The target is a bacterial DNA-binding transcriptional regulator of the ArsR family.

Target sequence: MSAEKYKDSAAVFRAFSDVKRIHIIGMLRRGERCACEILAELEISQPTLSHHMKILCDSGIVLPRKEGKWTHYSISPEGVRHAGNLLKELTDKDA

Starting antibody Fv, with heavy and light chains each numbered sequentially: VH: EVQLVQSGAEVKKPGASVKVSCKASGYTYKYNFFYWVRQAPGQGLEWIGEIDTSNSVPNFNEKFKSRATLTVDTSTSTAYLELSSLRSEDTAVYYCARMPQEYYWGQGTLVTVSS VL: DIQMTQSPSSLSASVGDRVTITCKASQNIYNNVAWFQQKPGKAPKGLIRSASILLSGVPSRFSGSGSGTDFTLTISSLQPEDFATYYCQQFDSDGLTFGQGTKVEIK

Backbone model:
Amino acid sequence: MSAEKYKDSAAVFRAFSDVKRIHIIGMLRRGERCACEILAELEISQPTLSHHMKILCDSGIVLPRKEGKWTHYSISPEGVRHAGNLLKELTDKDA
Amino acid sequence: EVQLVQSGAEVKKPGASVKVSCKASGYTYKYNFFYWVRQAPGQGLEWIGEIDTSNSVPNFNEKFKSRATLTVDTSTSTAYLELSSLRSEDTAVYYCARMPQEYYWGQGTLVTVSS
Amino acid sequence: DIQMTQSPSSLSASVGDRVTITCKASQNIYNNVAWFQQKPGKAPKGLIRSASILLSGVPSRFSGSGSGTDFTLTISSLQPEDFATYYCQQFDSDGLTFGQGTKVEIK
């Protein structure tokens, strides 16, 4: 696996490397949410949420959907499949 | 617009192999899977497997894992399903699809397995 | 494997009727459900993703609801072009499974 693929792989798992991001993922498992709904449950600032959502979206685990001026967030089933397959691939003794 | 165009119908004998192609046009996402589904005459839909085009890693329904091969040629945006050791119960229409963010299906490829 | 059980397996309805089709998952799949329409001799066509999100170009008379294990597809006023077979599909992390289908026929 190339050095570039290692960096891409690390970006995927960064989604899961923070307690707040795991909490956000848990909220999104129940359905699509807007930023305001996420903030109502979390005790973090709006800029802090924006930082976490960028990491989650850049990882491919979360998808943004713009509806006019509003951004809604949902779990990406393909991103999750990719991450699960990647974990198996990276830890396979025969790889 | 996204379009999936599959190869034409095939007639095969038991024990043979078949290779179905699916050419995609229109767009790609960062993580971009081709899904393969079949439908036997008068029956419902059955998932065969999927392939992640970003790394060519396949995932299979266990029923097909020993007989199915999934590949992708990213330069032509074409996915391939190869199914070996064909039996009469493999007679079906074979579909490729893109899902679940948007749902695009190929037109289907009839594979008939008969003596 | 996650099993998807649709009911009814078939129904007869008239144009203008409200039609409800249900799908039950064998375990919690959150909102990871899609619904498809298929007409004879044609490829399936997507209707709903993520349990309730209407796909592009799908008429607003179609709607989906549910979470967890119990999901519903509703057609608020059946049209002549809606006579078809409908499938639910789970799309959780371990693969795909389809319900057995529900055939909607002219009464």

All structures and binding effects here are computed rather than measured, and may be mistaken.

## Mutant 1

For heavy Asn32Arg + heavy Pro100Asn + light Phe91Val, predicted binding is much higher than for the starting antibody. In CDR-H1, heavy Asn32 only grazes target Glu78. Arginine forms a salt bridge with target Asp8 and hydrogen-bonds to His82 and the Ser59 backbone, while its own backbone bonds to Glu78.

In CDR-H3, heavy Pro100 rests against target Pro77 and Glu78. Asparagine lies against Leu63 and Glu78 and adds hydrogen bonds to Ser76 and Glu78, which a proline side chain cannot make. Light Val91, in CDR-L3, keeps phenylalanine's contact with target Pro77. The new polar bonds probably outweigh contacts lost by heavy Lys30 and Tyr31, although no substitution is tested alone. This becomes the working design.

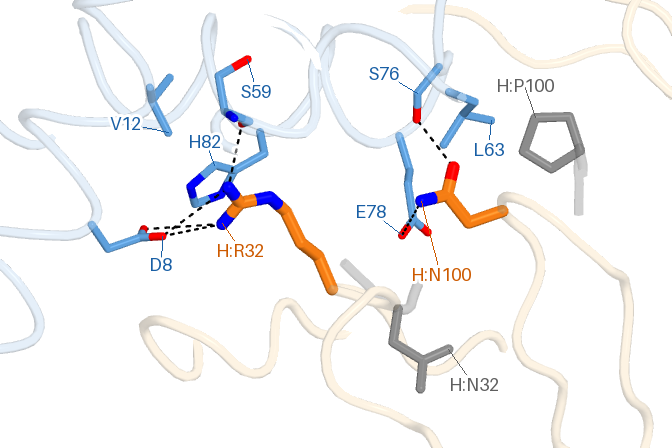
Heavy Asn32Arg + heavy Pro100Asn near target Asp8, Ser76, Glu78 and His82, with old side chains gray, new ones orange and target residues blue. Dashes in these pictures mark polar contacts in a single prediction; only those that persist from model to model count as bonds in the text.

## Mutant 2

The modelled grip of light Ser50Phe + light Ser93Asn loosens sharply. The serines make only marginal contact, light Ser50 with target Ile75 and light Ser93 with target Arg81. The mutant cannot be placed reliably on the target, so crowding by the phenylalanine ring is only a guess.

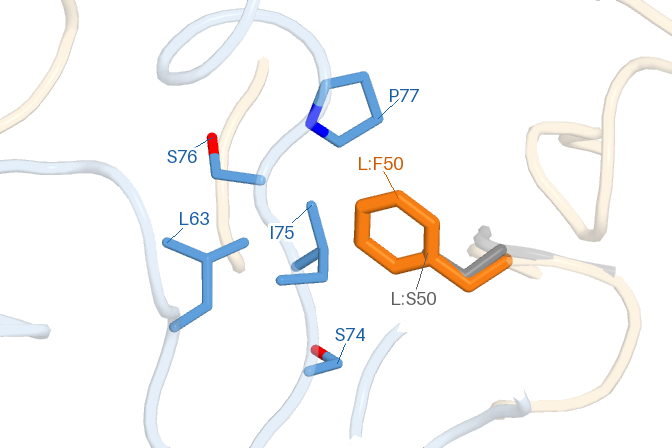
Light Ser50Phe, overlaid on the earlier design's pose, near target Ser74, Ile75 and Pro77.

## Mutant 3

Heavy Phe33Gly + heavy Asn100Asp is predicted to be a weaker binder. Glycine removes a ring that lies across target Glu78, Arg81 and His82, offering only a backbone hydrogen bond to Glu78. Aspartate has nearly the shape of asparagine, but loses the bonds to target Ser76 and Glu78. It replaces a hydrogen-bond donor with a negative charge, probably a poor match for the nearby glutamate.

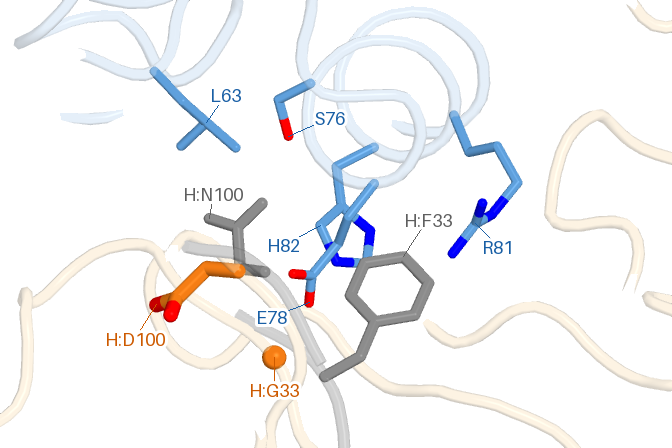
Heavy Phe33Gly + heavy Asn100Asp with target Ser76, Glu78, Arg81 and His82.

## Mutant 4

For heavy Asn100Tyr + light Val91Tyr, computed binding is far lower. In the working design, these compact residues meet the target's Ser76, Pro77 and Glu78 stretch. Aromatic rings may be too large here, but there is no dependable model of the complex to show it.

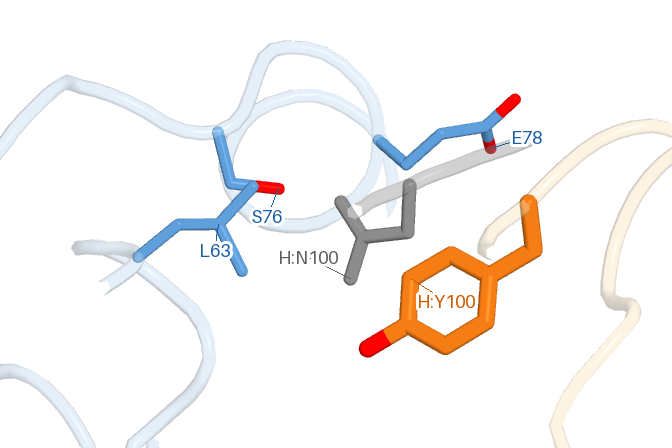
Heavy Asn100Tyr beside target Leu63, Ser76 and Glu78.

## Mutant 5

With heavy Arg32Tyr + heavy Asn100Ser, the predicted grip slackens greatly. Tyrosine keeps the backbone bond to target Glu78 but gives up arginine's links to Asp8, Ser59 and His82. Serine scarcely reaches target Leu63 and Glu78, and asparagine's hydrogen bonds disappear. Polarity alone seems insufficient at heavy position 100, where reach may matter too.

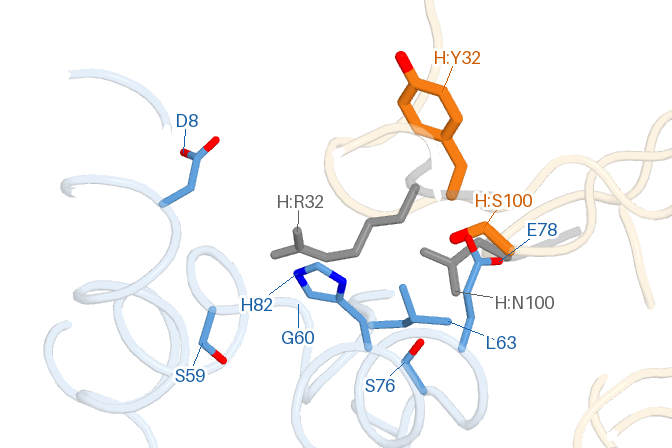
Heavy Arg32Tyr + heavy Asn100Ser among target Asp8, Ser59, Ser76, Glu78 and His82.

## Mutant 6

Heavy Arg32Lys + heavy Asn100Leu behaves as a poorer binder in the prediction. Lysine preserves the positive charge and touches target Glu78 and His82, yet makes no salt bridge to Asp8. Leucine sits against target Leu63 and Glu78 as asparagine does, but its side chain cannot hydrogen-bond. Either loss could account for the decline.

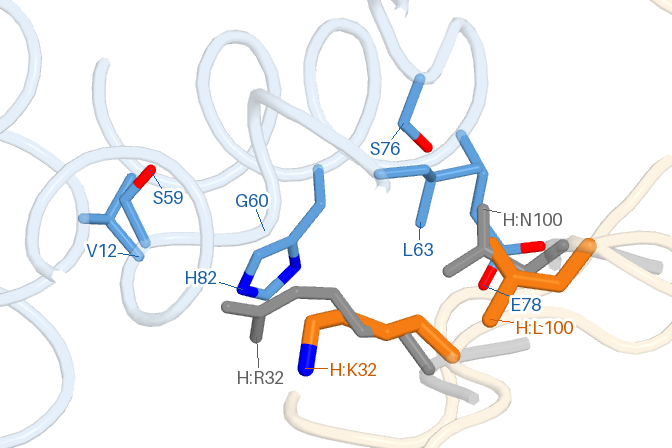
Heavy Arg32Lys + heavy Asn100Leu with target Leu63, Ser76, Glu78 and His82.

## Mutant 7

For heavy Val57Leu + heavy Gln101Phe, expected binding is much lower. Heavy Val57, in CDR-H2, just brushes target Glu89, while heavy Gln101 rests against target Leu63. A phenylalanine next to leucine sounds reasonable, but the mutant's placement is too uncertain for contacts to explain the result.

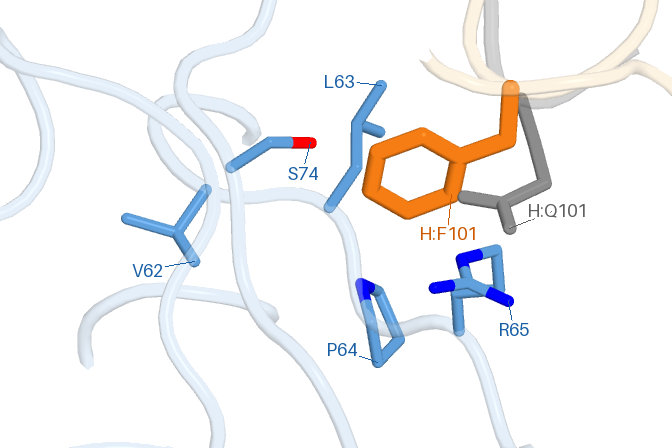
Heavy Gln101Phe, superimposed on the earlier design's pose, near target Leu63, Pro64 and Arg65.

## Mutant 8

The computed grip of heavy Arg32Leu + heavy Val57Lys tightens. Leucine retains the backbone hydrogen bond to target Glu78 and the packing against His82, while dropping arginine's salt bridge and side-chain hydrogen bonds. The bridge to target Asp8 therefore appears dispensable.

Heavy Lys57, like the valine it replaces, hardly meets target Glu89. Longer-range attraction between their opposite charges could help, and leucine costs less to remove from water than arginine, but the contacts alone do not explain the gain. Both substitutions enter the working design.

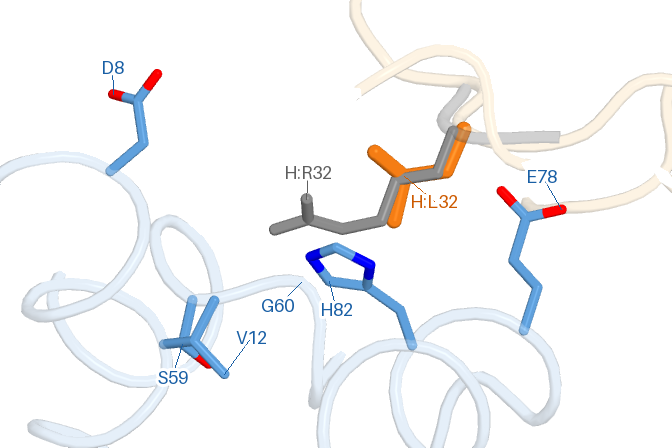
Heavy Arg32Leu near target Asp8, Ser59, Glu78 and His82.

## Mutant 9

Heavy Leu32Glu + heavy Ser54Ala + light Val91Leu is modelled as a severely compromised binder. Heavy Glu32 loses the backbone bond to target Glu78 and the contact with His82, plausibly through repulsion between the glutamates. Light Leu91 leans on target Arg81 but lacks valine's backbone bond to it and its contact with Pro77. Heavy position 54 stays peripheral. The whole antibody shifts, and heavy Tyr35 loses its hydrogen bonds to target Glu78 and Arg81.

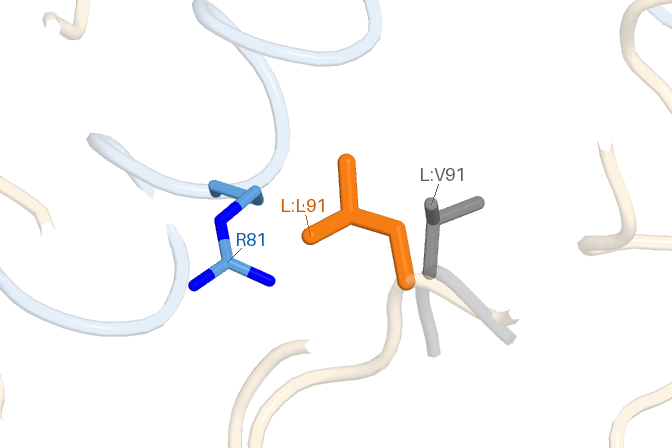
Light Val91Leu beside target Arg81, with the old binder overlaid on the new pose.

## Mutant 10

For light Ile53Asn + light Val91Phe, predicted binding falls steeply. In the working design, light Ile53 of CDR-L2 lies against target Glu32, and light Val91 engages target Pro77 and Arg81. No trustworthy arrangement emerges for the mutant, leaving it unclear whether the polar asparagine, the restored ring or both are responsible.

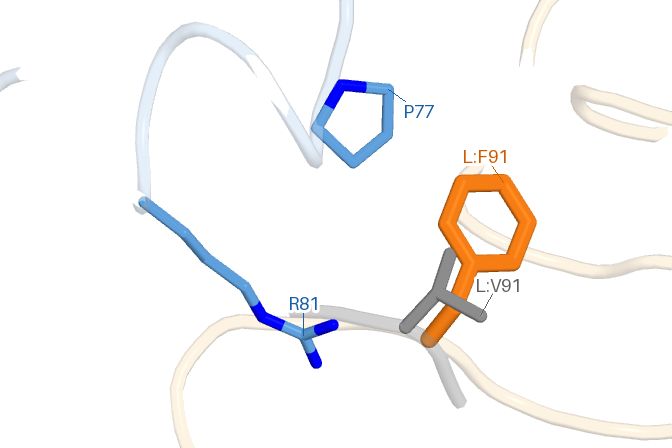
Light Val91Phe with target Pro77 and Arg81.

## Mutant 11

With heavy Asn55Leu + light Tyr30Gly, the grip is predicted to strengthen. Heavy Asn55, in CDR-H2, hydrogen-bonds to target Glu89. Leucine trades that bond for a seat against His82, Asn85 and Leu86, on neighbouring turns of a target helix. Covering this surface may be worth more than a polar bond that competes with water.

Nearby, heavy Asp52 gains a hydrogen bond to target Asn85, and heavy Leu32 and Phe33 settle against target Glu78 and Arg81, respectively. In CDR-L1, glycine removes tyrosine's faint contact with target Arg29. The contacts point toward the leucine, but the glycine may also contribute. The working design takes on both.

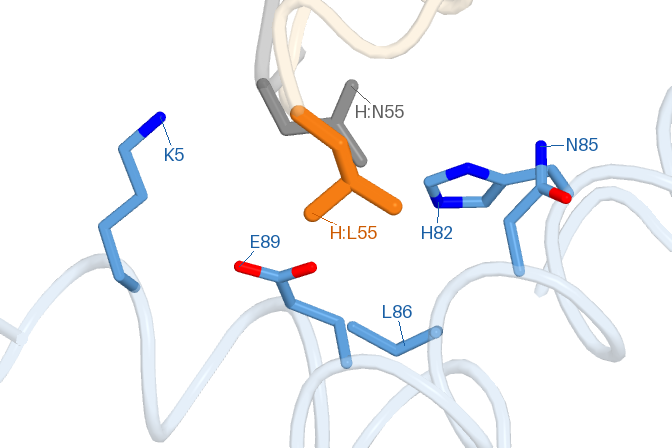
Heavy Asn55Leu with target His82, Asn85, Leu86 and Glu89.

## Mutant 12

Heavy Phe33Pro + light Ile53Met is expected to be a far weaker binder. Proline removes the aromatic ring spanning target Glu78, Arg81 and His82 and restricts the backbone. Methionine puts a more flexible side chain where isoleucine meets target Glu32. Either could disturb the fit, but the new contacts cannot be modelled with confidence.

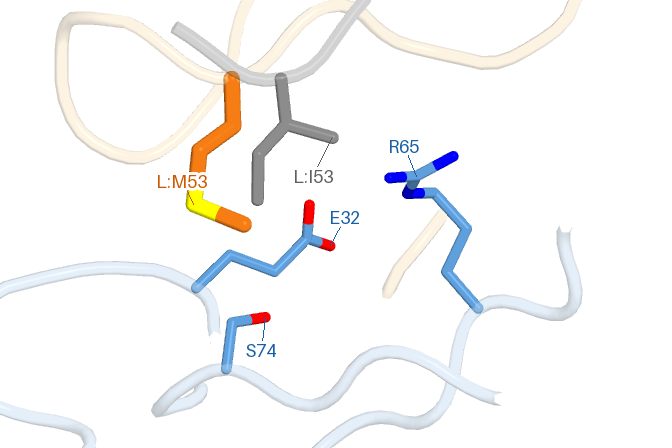
Light Ile53Met near target Glu32, Arg65 and Ser74.

## Mutant 13

For heavy Asn100Thr + light Val91Phe, modelled binding is much lower. Threonine only skims target Glu78, losing asparagine's hydrogen bonds and its contact with Leu63. Phenylalanine still touches target Pro77 but lacks the backbone bond to Arg81. The backbones of light Asp92 and Gly95 bond to that arginine instead, apparently too little compensation when heavy Leu32 and Tyr35 also lose contacts.

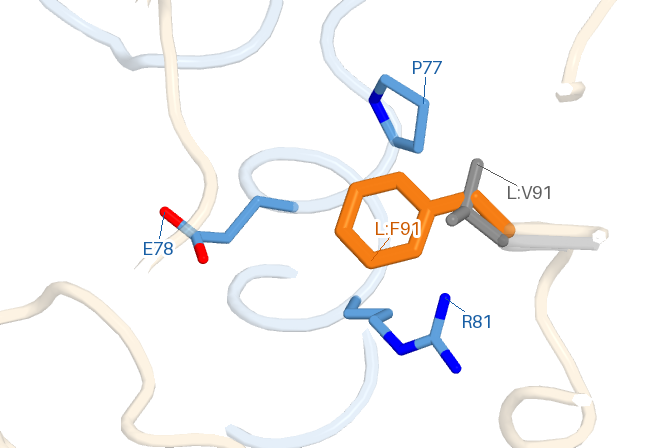
Light Val91Phe beside target Pro77, Glu78 and Arg81.

## Mutant 14

The predicted grip of heavy Leu32Asp + heavy Gln101Asn loosens greatly. Aspartate gives up leucine's hold on target Glu78 and His82 and finds no lasting partner, again suggesting that an acid is unwelcome here. Shortening heavy Gln101 exchanges a hydrogen bond to the backbone of target Pro64 for contact with Leu63. Next door, heavy Asn100 loses its bond to target Ser76.

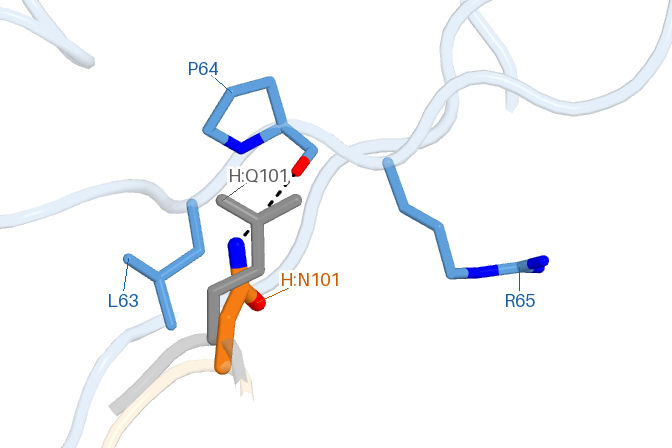
Heavy Gln101Asn with target Leu63, Pro64 and Arg65.

## Mutant 15

Heavy Phe33Lys + heavy Lys57Arg is computed to be a much poorer binder. Of the ring's contacts with target Glu78, Arg81 and His82, lysine keeps only Glu78, and it brings a positive charge close to Arg81, where repulsion is likely. Heavy Arg57 leaves target Asn85 for a glancing contact with Glu89. Heavy Ser56 gains bonds to target Glu89, but heavy Leu32 loses its hold.

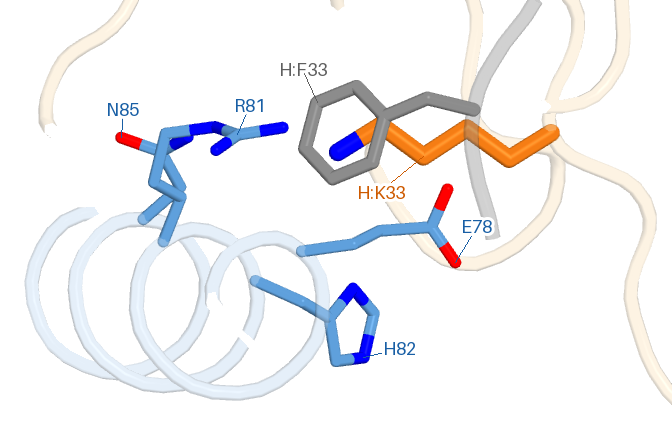
Heavy Phe33Lys among target Glu78, Arg81, His82 and Asn85.

## Mutant 16

For heavy Tyr35Arg + heavy Asp52Gly, predicted binding is far lower. Heavy Tyr35 hydrogen-bonds to target Glu78 and Arg81, a role suited to a hydroxyl that can both donate and accept. Arginine forms a salt bridge with Glu78 but sits near the like charge of Arg81. Glycine removes aspartate's bonds to target His82 and Asn85. The antibody shifts and heavy Leu32 disengages, so the new salt bridge seems unable to repay what is lost.

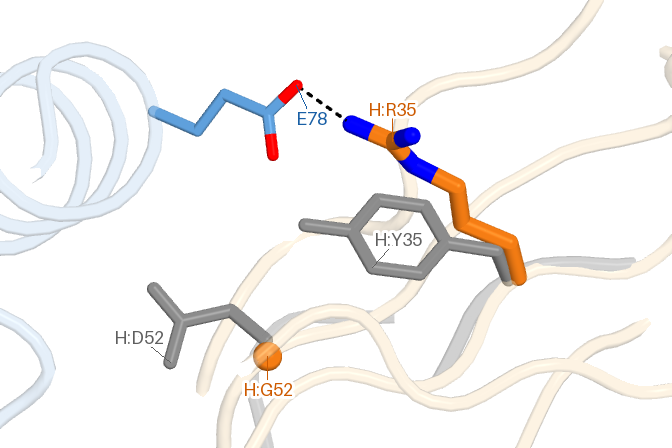
Heavy Tyr35Arg + heavy Asp52Gly with target Glu78, the old binder superimposed on the new pose.

## The final design and what the target wants

The best design is mutant 11, predicted to bind far better than the starting antibody and with a confidently modelled interface. Relative to the start, it carries heavy Asn32Leu + heavy Asn55Leu + heavy Val57Lys + heavy Pro100Asn + light Tyr30Gly + light Phe91Val.

Final sequence: VH: EVQLVQSGAEVKKPGASVKVSCKASGYTYKYLFFYWVRQAPGQGLEWIGEIDTSLSKPNFNEKFKSRATLTVDTSTSTAYLELSSLRSEDTAVYYCARMNQEYYWGQGTLVTVSS VL: DIQMTQSPSSLSASVGDRVTITCKASQNIGNNVAWFQQKPGKAPKGLIRSASILLSGVPSRFSGSGSGTDFTLTISSLQPEDFATYYCQQVDSDGLTFGQGTKVEIK

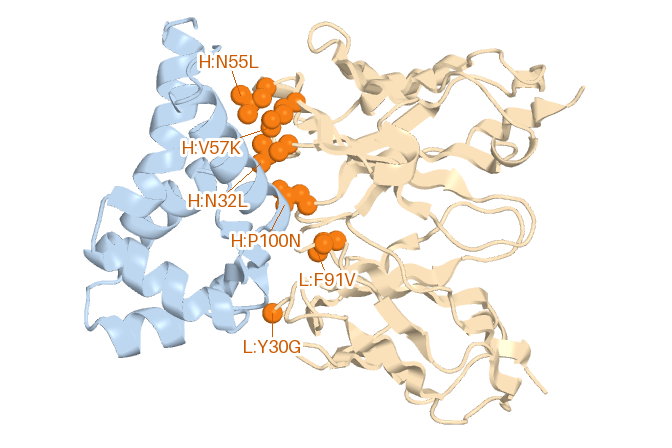
The whole final complex, with the target pale blue, the binder pale orange and side chains that differ from the start as orange spheres.

The predictions favor a binder that covers the target helix from Pro77 to Leu86, centred on Glu78, Arg81 and His82. Because substitutions always come in groups, the preferences at single positions are inferences.

Hydrophobic side chains suit heavy positions 32, 33 and 55, where leucine, phenylalanine and leucine lie along that helix. Well-placed polar groups complete the site: heavy Asn100 for target Ser76 and Glu78, heavy Tyr35 for Glu78 and Arg81, heavy Glu50 for a salt bridge to Arg81, and heavy Asp52 for His82 and Asn85. A compact valine at light position 91 fits beside target Pro77. At the edge, heavy Gln101, light Arg49 and light Ile53 meet target Pro64, Ser74 and Glu32, respectively.

The predictions disfavor acids at heavy positions 32 and 100, near target Glu78, and positive charges at heavy positions 33 and 35, near target Arg81. They also argue against removing the ring of heavy Phe33, replacing the amide of heavy Asn100 or enlarging light Val91.